Client: Which surface of the target, a universal stress protein from an Acidobacteriota bacterium, does this 90-residue minibinder cover?

Target: MAVFQKILCPVDFSKTSGHAFVYAAAIAQQFEAELILLHVMEDVPLFTAYSGLPAMDVPPEVEKSARKDLERLAASVGAGKAKVQTVIVRGKSHEAVLKYATEHNVDLIVIGKHGRSQLDYWLFGSVTERVIRRAACPVVVVPGPAEAKEAHPARK

Starting binder: DDDDDDPVIFVITFSPDGRRLSVREYDGGKLTREYEFESDDDGEFRLVDGDFVPSPELARIIAALAEVLSSLAEDGEVIVSFPDRYDLLQ

Predicted structure:
Amino acid sequence: MAVFQKILCPVDFSKTSGHAFVYAAAIAQQFEAELILLHVMEDVPLFTAYSGLPAMDVPPEVEKSARKDLERLAASVGAGKAKVQTVIVRGKSHEAVLKYATEHNVDLIVIGKHGRSQLDYWLFGSVTERVIRRAACPVVVVPGPAEAKEAHPARK
Amino acid sequence: DDDDDDPVIFVITFSPDGRRLSVREYDGGKLTREYEFESDDDGEFRLVDGDFVPSPELARIIAALAEVLSSLAEDGEVIVSFPDRYDLLQ
Repeated sequence: MAVFQKILCPVDFSKTSGHAFVYAAAIAQQFEAELILLHVMEDVPLFTAYSGLPAMDVPPEVEKSARKDLERLAASVGAGKAKVQTVIVRGKSHEAVLKYATEHNVDLIVIGKHGRSQLDYWLFGSVTERVIRRAACPVVVVPGPAEAKEAHPARK
Repeated sequence: DDDDDDPVIFVITFSPDGRRLSVREYDGGKLTREYEFESDDDGEFRLVDGDFVPSPELARIIAALAEVLSSLAEDGEVIVSFPDRYDLLQ
């Protein structure tokens, strides 16, 4: 019986999500699963102090850059049996992740312990915590590389 | 009860060679169960310590993750959360 067939890995281009991507890619390759790299583009808050950024819509250059970066990650999986897709959606991150997982019958979510904010070792980021609470499939939570190596220098 | 809203969290830790793993179950942040597994020469994990028998589904998921994560080898500590609908123990 195939344990995993469709794996969702949310990516925000932080070090932690990059580490989660490495794990997701390894799992997908091992089980010849479909790997979906999902980037959620959140609206730019108007409250960024009159920064002069246009509208609630994401500027085209920001989306183009995100798409290029996401496709670069997908290409880095290399020649293997995993099928890699890239997906960009707009909205609130935890809502978009959960909606995609349900609508596409995702059977594993691999997500970083936290996003761009650095948190204490024992705390989840808000996106990750909300995904854990609501997901209908198992969720693998991957700490960042610094936490994995420096916070535990001698594993006993 | 008051802790029903918090997820049950499994922390899976792998030895650097990937041949031994521990699974710690936290409910409401409190350690409630702990299991240890050891792989044989064929890569199959078997329970070697603990007072509960995981379901075949949980054992299969743990074995699948351990098989992959042994190739990454460095720290091995990952956290796995399961929806309530999974039957994780016998």

Consultant: It covers the target's helix around Tyr23 and Ile27, the strand from Val139 to Val141, and the region around Ile132. Every structure and outcome here is a prediction, with nothing measured. Each candidate is compared with the parent sequence, the best binder so far.

Client: Binder Glu77 hydrogen-bonds to target Tyr121. Is E77D predicted to bind more weakly or more strongly?

Consultant: Neither, in the model. Asp77 keeps the bond and also packs against Tyr121, so a shorter acid apparently serves.

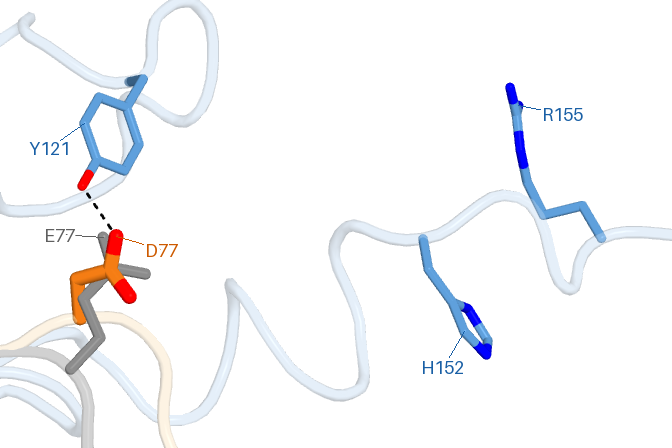
E77D near target Tyr121, with the old side chain gray, the new one orange and target residues blue. These views use one predicted model apiece and draw its polar contacts as dashes; some don't hold up in repeat predictions, and the text doesn't count them.

Client: Take D75G/I79P/R85E. Binder Asp75 grazes target Ala148, Ile79 packs against Phe124 and Val141 while pairing backbones with Val141, and Arg85 bonds to Ala136's backbone. Favourable or unfavourable?

Consultant: Unfavourable, in the prediction. The binder sits differently, Pro79 meets target Gln29, and Gly75 and Glu85 have no lasting contact. Proline lacks a backbone NH, so disrupted strand pairing is a plausible cause.

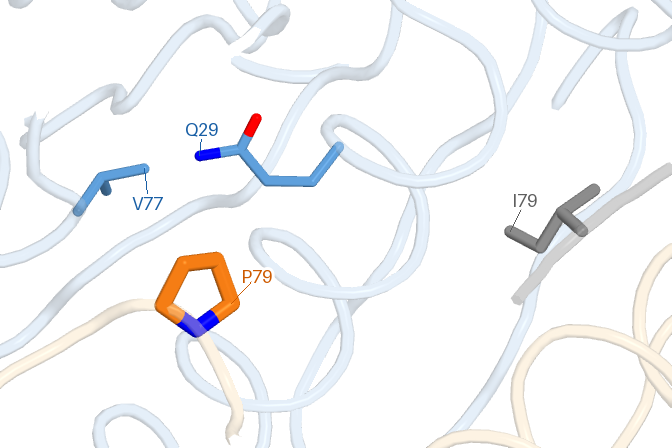
I79P with target Gln29 and Val77, the old binder overlaid on the new pose.

Client: Might L65M/E67R/S81Q/R85K be expected to bind more poorly? Binder Leu65 packs against target Phe4, Ile27 and Val140, Glu67 brushes Gln30, Ser81 touches Ile132 and pairs with Val139, and Arg85 bonds to Ala136.

Consultant: Yes, poorer binding is expected. Gln81 adds a bond to Ile132's backbone, but Met65 keeps only Val140, Lys85 loses its contact, and binder Asp6 loses its salt bridge to target Arg133. The losses probably outweigh the gain.

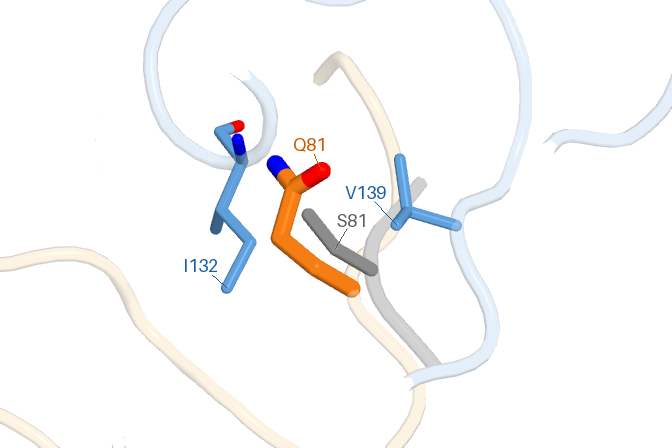
S81Q beside target Ile132 and Val139.

Client: Verdict on V68A/D75N/E77R? Binder Val68 rests on target Ala26, Ile27, Gln30 and Phe31, while Asp75 grazes Ala148 and Glu77 bonds to Tyr121.

Consultant: Neutral, as modelled. Ala68 retains Ile27 and Gln30, and Arg77 packs against Tyr121 without the bond. Binder Ile61 gains packing on target Phe4, perhaps compensating.

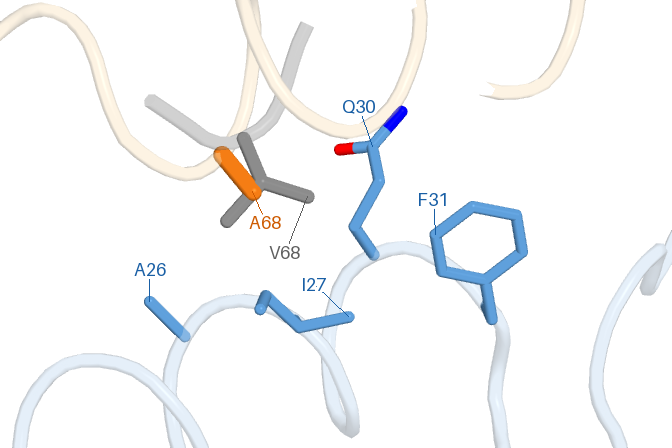
V68A facing target Ala26, Ile27, Gln30 and Phe31.

Client: Is complex formation favoured or disfavoured by P7H/R60L/A64L/L65Q? Binder Pro7 touches target Ile132, Arg60 touches Val3, Ala64 touches Phe31, and Leu65 meets Phe4, Ile27 and Val140.

Consultant: Disfavoured, by the prediction. His7 bonds to the backbone of Ile132 and Arg133, and both new leucines reach Phe4. But Gln65 loses its contacts, the binder shifts, and its Asp6 salt bridge goes. Polar glutamine likely suits that hydrophobic patch poorly.

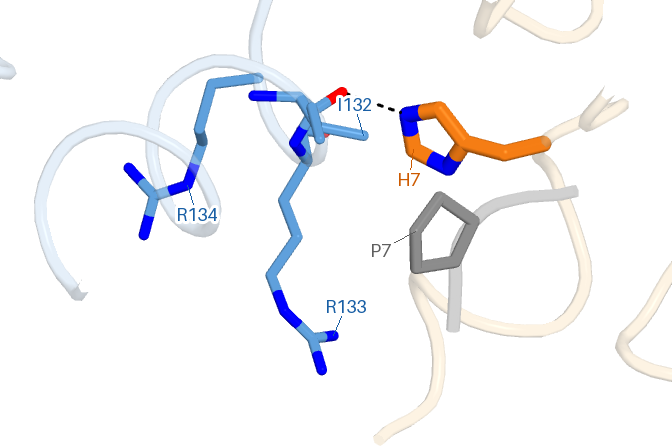
P7H with target Ile132, Arg133 and Arg134.

Client: Binder Glu74 has no stable contact with the target. Is predicted binding weaker or stronger with E74P?

Consultant: Neither is predicted. Pro74 makes no stable contact either, and the loop seems to accommodate its rigid ring.

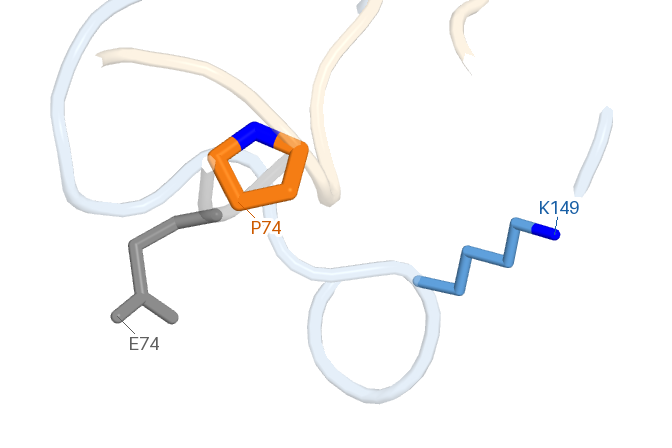
E74P with target Lys149.

Client: Is D75N alone favourable or unfavourable, given that binder Asp75 only skims target Ala148?

Consultant: It looks neutral in the model. Asn75 skims Ala148 and Lys149, suggesting the charge matters little. Binder Val11 and Tyr26 pick up target Trp122 without evident benefit.

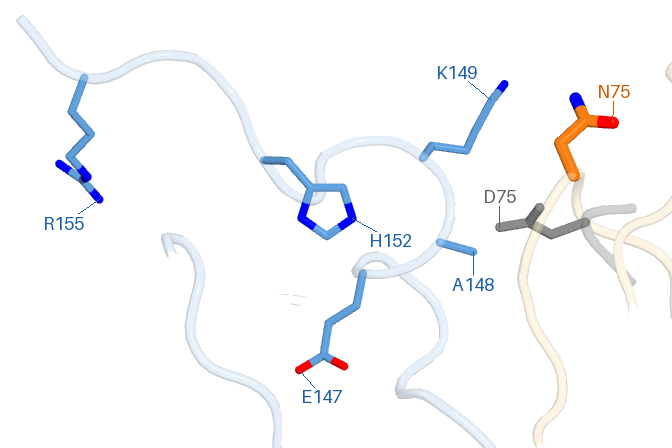
D75N near target Glu147, Ala148 and Lys149.

Client: Might E77P/S81A/Y86W be expected to bind more poorly? Binder Glu77 bonds to target Tyr121, Ser81 contacts Ile132 and Val139, and Tyr86 lies on Pro138.

Consultant: No, predicted binding is similar. Pro77 and Trp86 give up those contacts, while binder Asp75 gains a bond to target Tyr23. Ala81 preserves both the packing and the backbone pairing, so the serine hydroxyl seems dispensable.

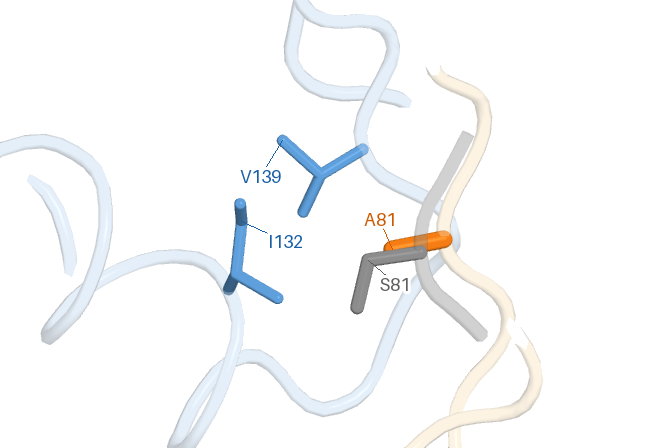
S81A beside target Ile132 and Val139.

Client: Verdict on P7N/D75G/G76R? Binder Pro7 packs against target Ile132, Asp75 grazes Ala148, and Gly76 has no regular partner.

Consultant: Beneficial, in the prediction, and this becomes the parent sequence. Asn7 bonds to Ile132's backbone, while Arg76 lies against Pro143 and bonds to Gly144's backbone. Gly75 makes no lasting contact. Binder Leu72 and Ser81 also gain bonds, to target Tyr23 and Ile132. Polar groups meeting exposed backbone probably help, though no single substitution can be credited.

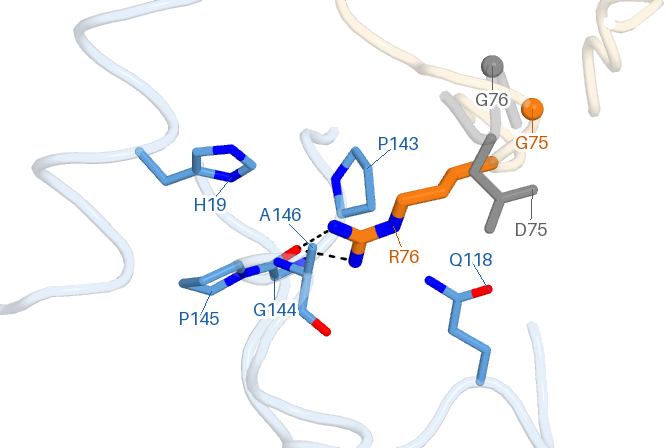
G76R and D75G near target Pro143 and Gly144, the old binder overlaid on the new pose.

Client: Does R24E/A64G/L72V favour or disfavour the complex? Binder Arg24 has no fixed partner, Ala64 touches target Val3 and Phe31, and Leu72 packs against Tyr23 and bonds to it through the backbone.

Consultant: It is predicted to disfavour it. Glu24 reaches target His152 and Val72 touches Val22 and Tyr23, but the Tyr23 bond and Gly64's contacts vanish, as do the bonds from binder Arg76 to Gly144 and Ser81 to Ile132. Glycine and valine both suit helices less well, which may unsettle this one.

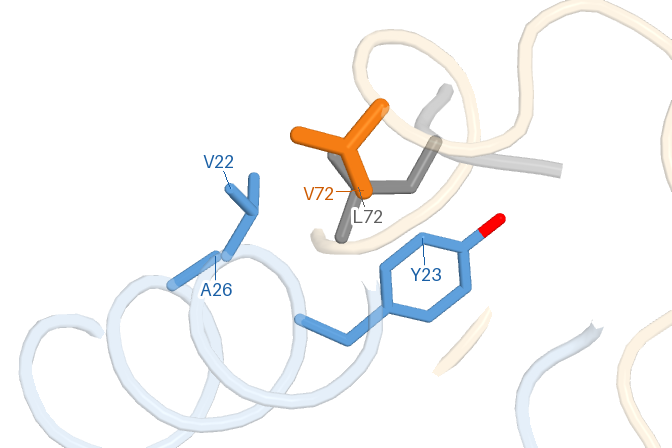
L72V with target Val22, Tyr23 and Ala26.

Client: Binder Ile61, in the helix, only just reaches target Val3 and Phe4. Is modelled binding weaker or stronger with I61H?

Consultant: Stronger, as computed, and it joins the parent sequence. His61 packs against both, although binder Leu69 loses target Ile27. The flat ring probably fits this edge of the hydrophobic patch better than a branched chain.

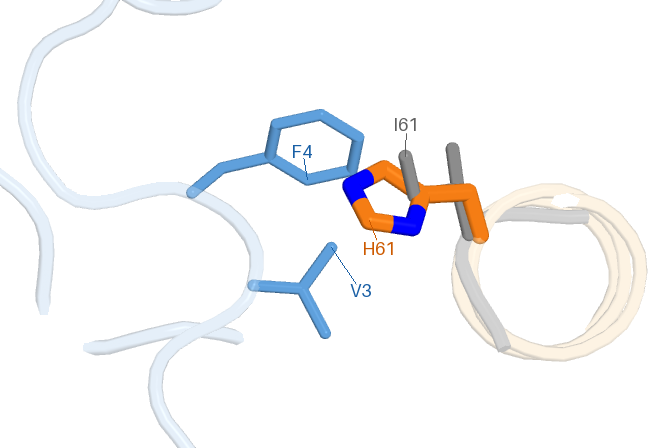
I61H facing target Val3 and Phe4.

Client: Is N7T/V11A/R76S/I79V favourable or unfavourable? Binder Asn7 bonds to the backbone of target Ile132 and Ala135, Val11 has no steady partner, Arg76 holds Pro143 and Gly144, and Ile79 packs against Lys113, Phe124 and Val141.

Consultant: Unfavourable, in the model. Thr7 and Ser76 lose their bonds, and Ala11 gains nothing. Val79 keeps the strand pairing but packs only against Phe124. The shorter side chains probably lack the reach.

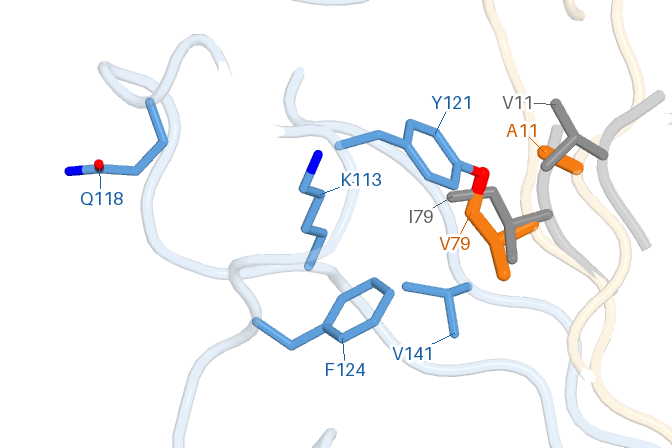
I79V and V11A with target Lys113, Tyr121, Phe124 and Val141.

Client: In this parent sequence, binder Ser81 pairs backbones with target Val139. Might S81G be expected to bind more poorly?

Consultant: Yes, poorer binding is expected. The pairing survives, so contacts don't explain it. Since alanine was tolerated earlier, glycine may leave the strand too flexible.

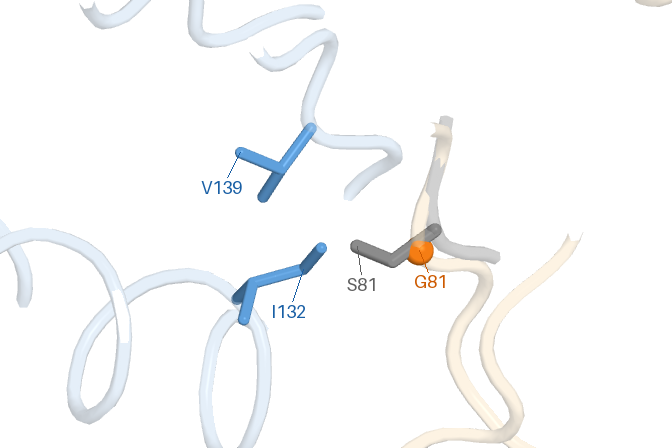
S81G beside target Ile132 and Val139.

Client: Verdict on I9Y/L72V/R76M/I79T? Binder Ile9 touches target Ile132, Leu72 holds Tyr23, Arg76 holds Pro143 and Gly144, and Ile79 covers Lys113, Phe124 and Val141.

Consultant: Strongly detrimental, by the prediction. Tyr9 still touches Ile132, and Met76 spreads over His19, Tyr23, Pro143 and Ala148, but the bonds to Gly144 and Tyr23 go. Thr79 retains only backbone pairing. Losing hydrophobic packing there, along with those bonds, is the likely cost.

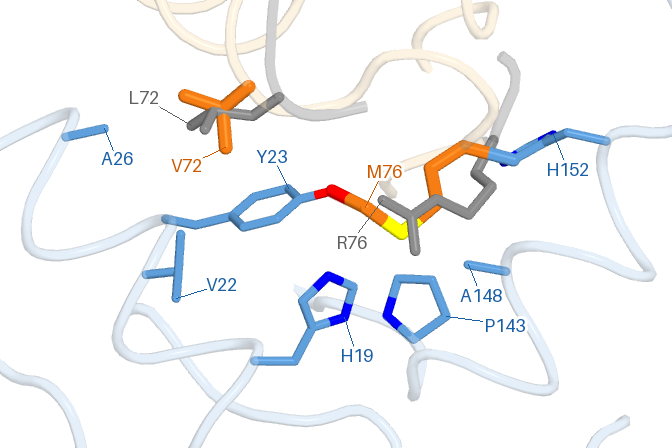
R76M and L72V with target His19, Tyr23, Pro143 and Ala148.

Client: Is complex formation favoured or disfavoured by Y26W/A73P/E77L/Y86N? Binder Tyr26 has no steady contact, Ala73 brushes target Tyr23, Glu77 now just brushes Pro143, and Tyr86 lies on Pro138.

Consultant: Heavily disfavoured, as modelled. Trp26 reaches target Tyr121 and Leu77 still brushes Pro143, but Pro73 and Asn86 lose contact, and binder Leu72 loses its bond to Tyr23. Proline may distort the helix there, and losing Pro138 was tolerated earlier.

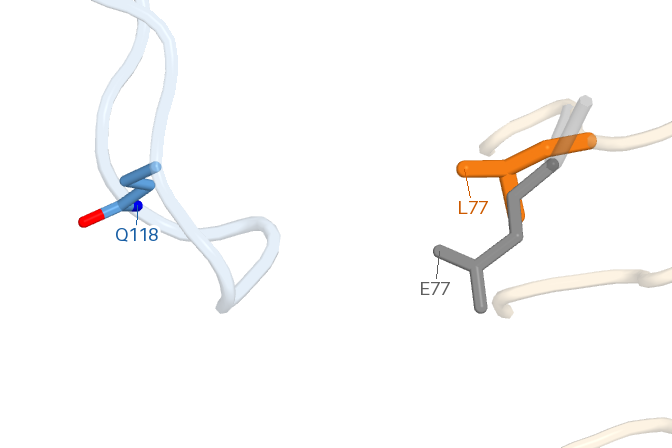
E77L with target Gln118.

Client: Binder Tyr26, Phe45, Phe52 and Asp84 all lack persistent target contacts. Is computed binding weaker or stronger with Y26F/F45W/F52D/D84K?

Consultant: Stronger, in the prediction, and all are kept. None of the new residues holds the target either, but binder Glu67 gains a bond to target Gln30, and Leu72 packs against target Ala26. The effect may be indirect, through the binder's fold, and its cause is unclear.

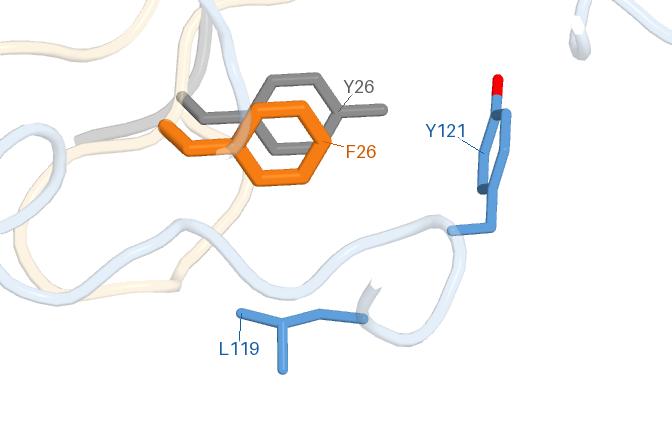
Y26F with target Leu119 and Tyr121.

Client: Which design is best overall?

Consultant: That last candidate, carrying P7N/Y26F/F45W/F52D/I61H/D75G/G76R/D84K. It is predicted to bind far better than the starting binder, with a confidently modelled interface.

Final binder: DDDDDDNVIFVITFSPDGRRLSVREFDGGKLTREYEFESDDDGEWRLVDGDDVPSPELARHIAALAEVLSSLAEGREVIVSFPKRYDLLQ

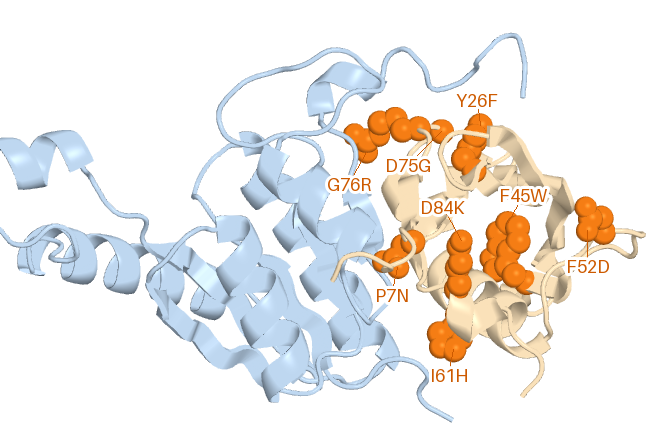
The final complex, target pale blue and binder pale orange, with side chains that differ from the start as orange spheres.

Client: So what does this target want from a binder?

Consultant: The predictions favour a strand that pairs with target Val139 and Val141, with hydrophobic isoleucine at binder position 79 and serine or alanine at 81. Alongside it, they favour a helix with Leu65 against target Phe4 and Val140, Leu72 against Tyr23, and small Ala64 by Phe31. The ring of His61, over target Val3 and Phe4, is the one gain traced to a single substitution. At the margins, they favour polar side chains that reach the target's backbone, as binder Asn7 and Arg76 do. Binder positions 74, 75 and 77 appear tolerant.

They argue against glycine at binder position 81. Less certainly, because these came in combinations, they also argue against glycine or proline in the helix, replacing Leu65 or Leu72, shortening Arg76, and putting proline or a smaller residue in place of Ile79.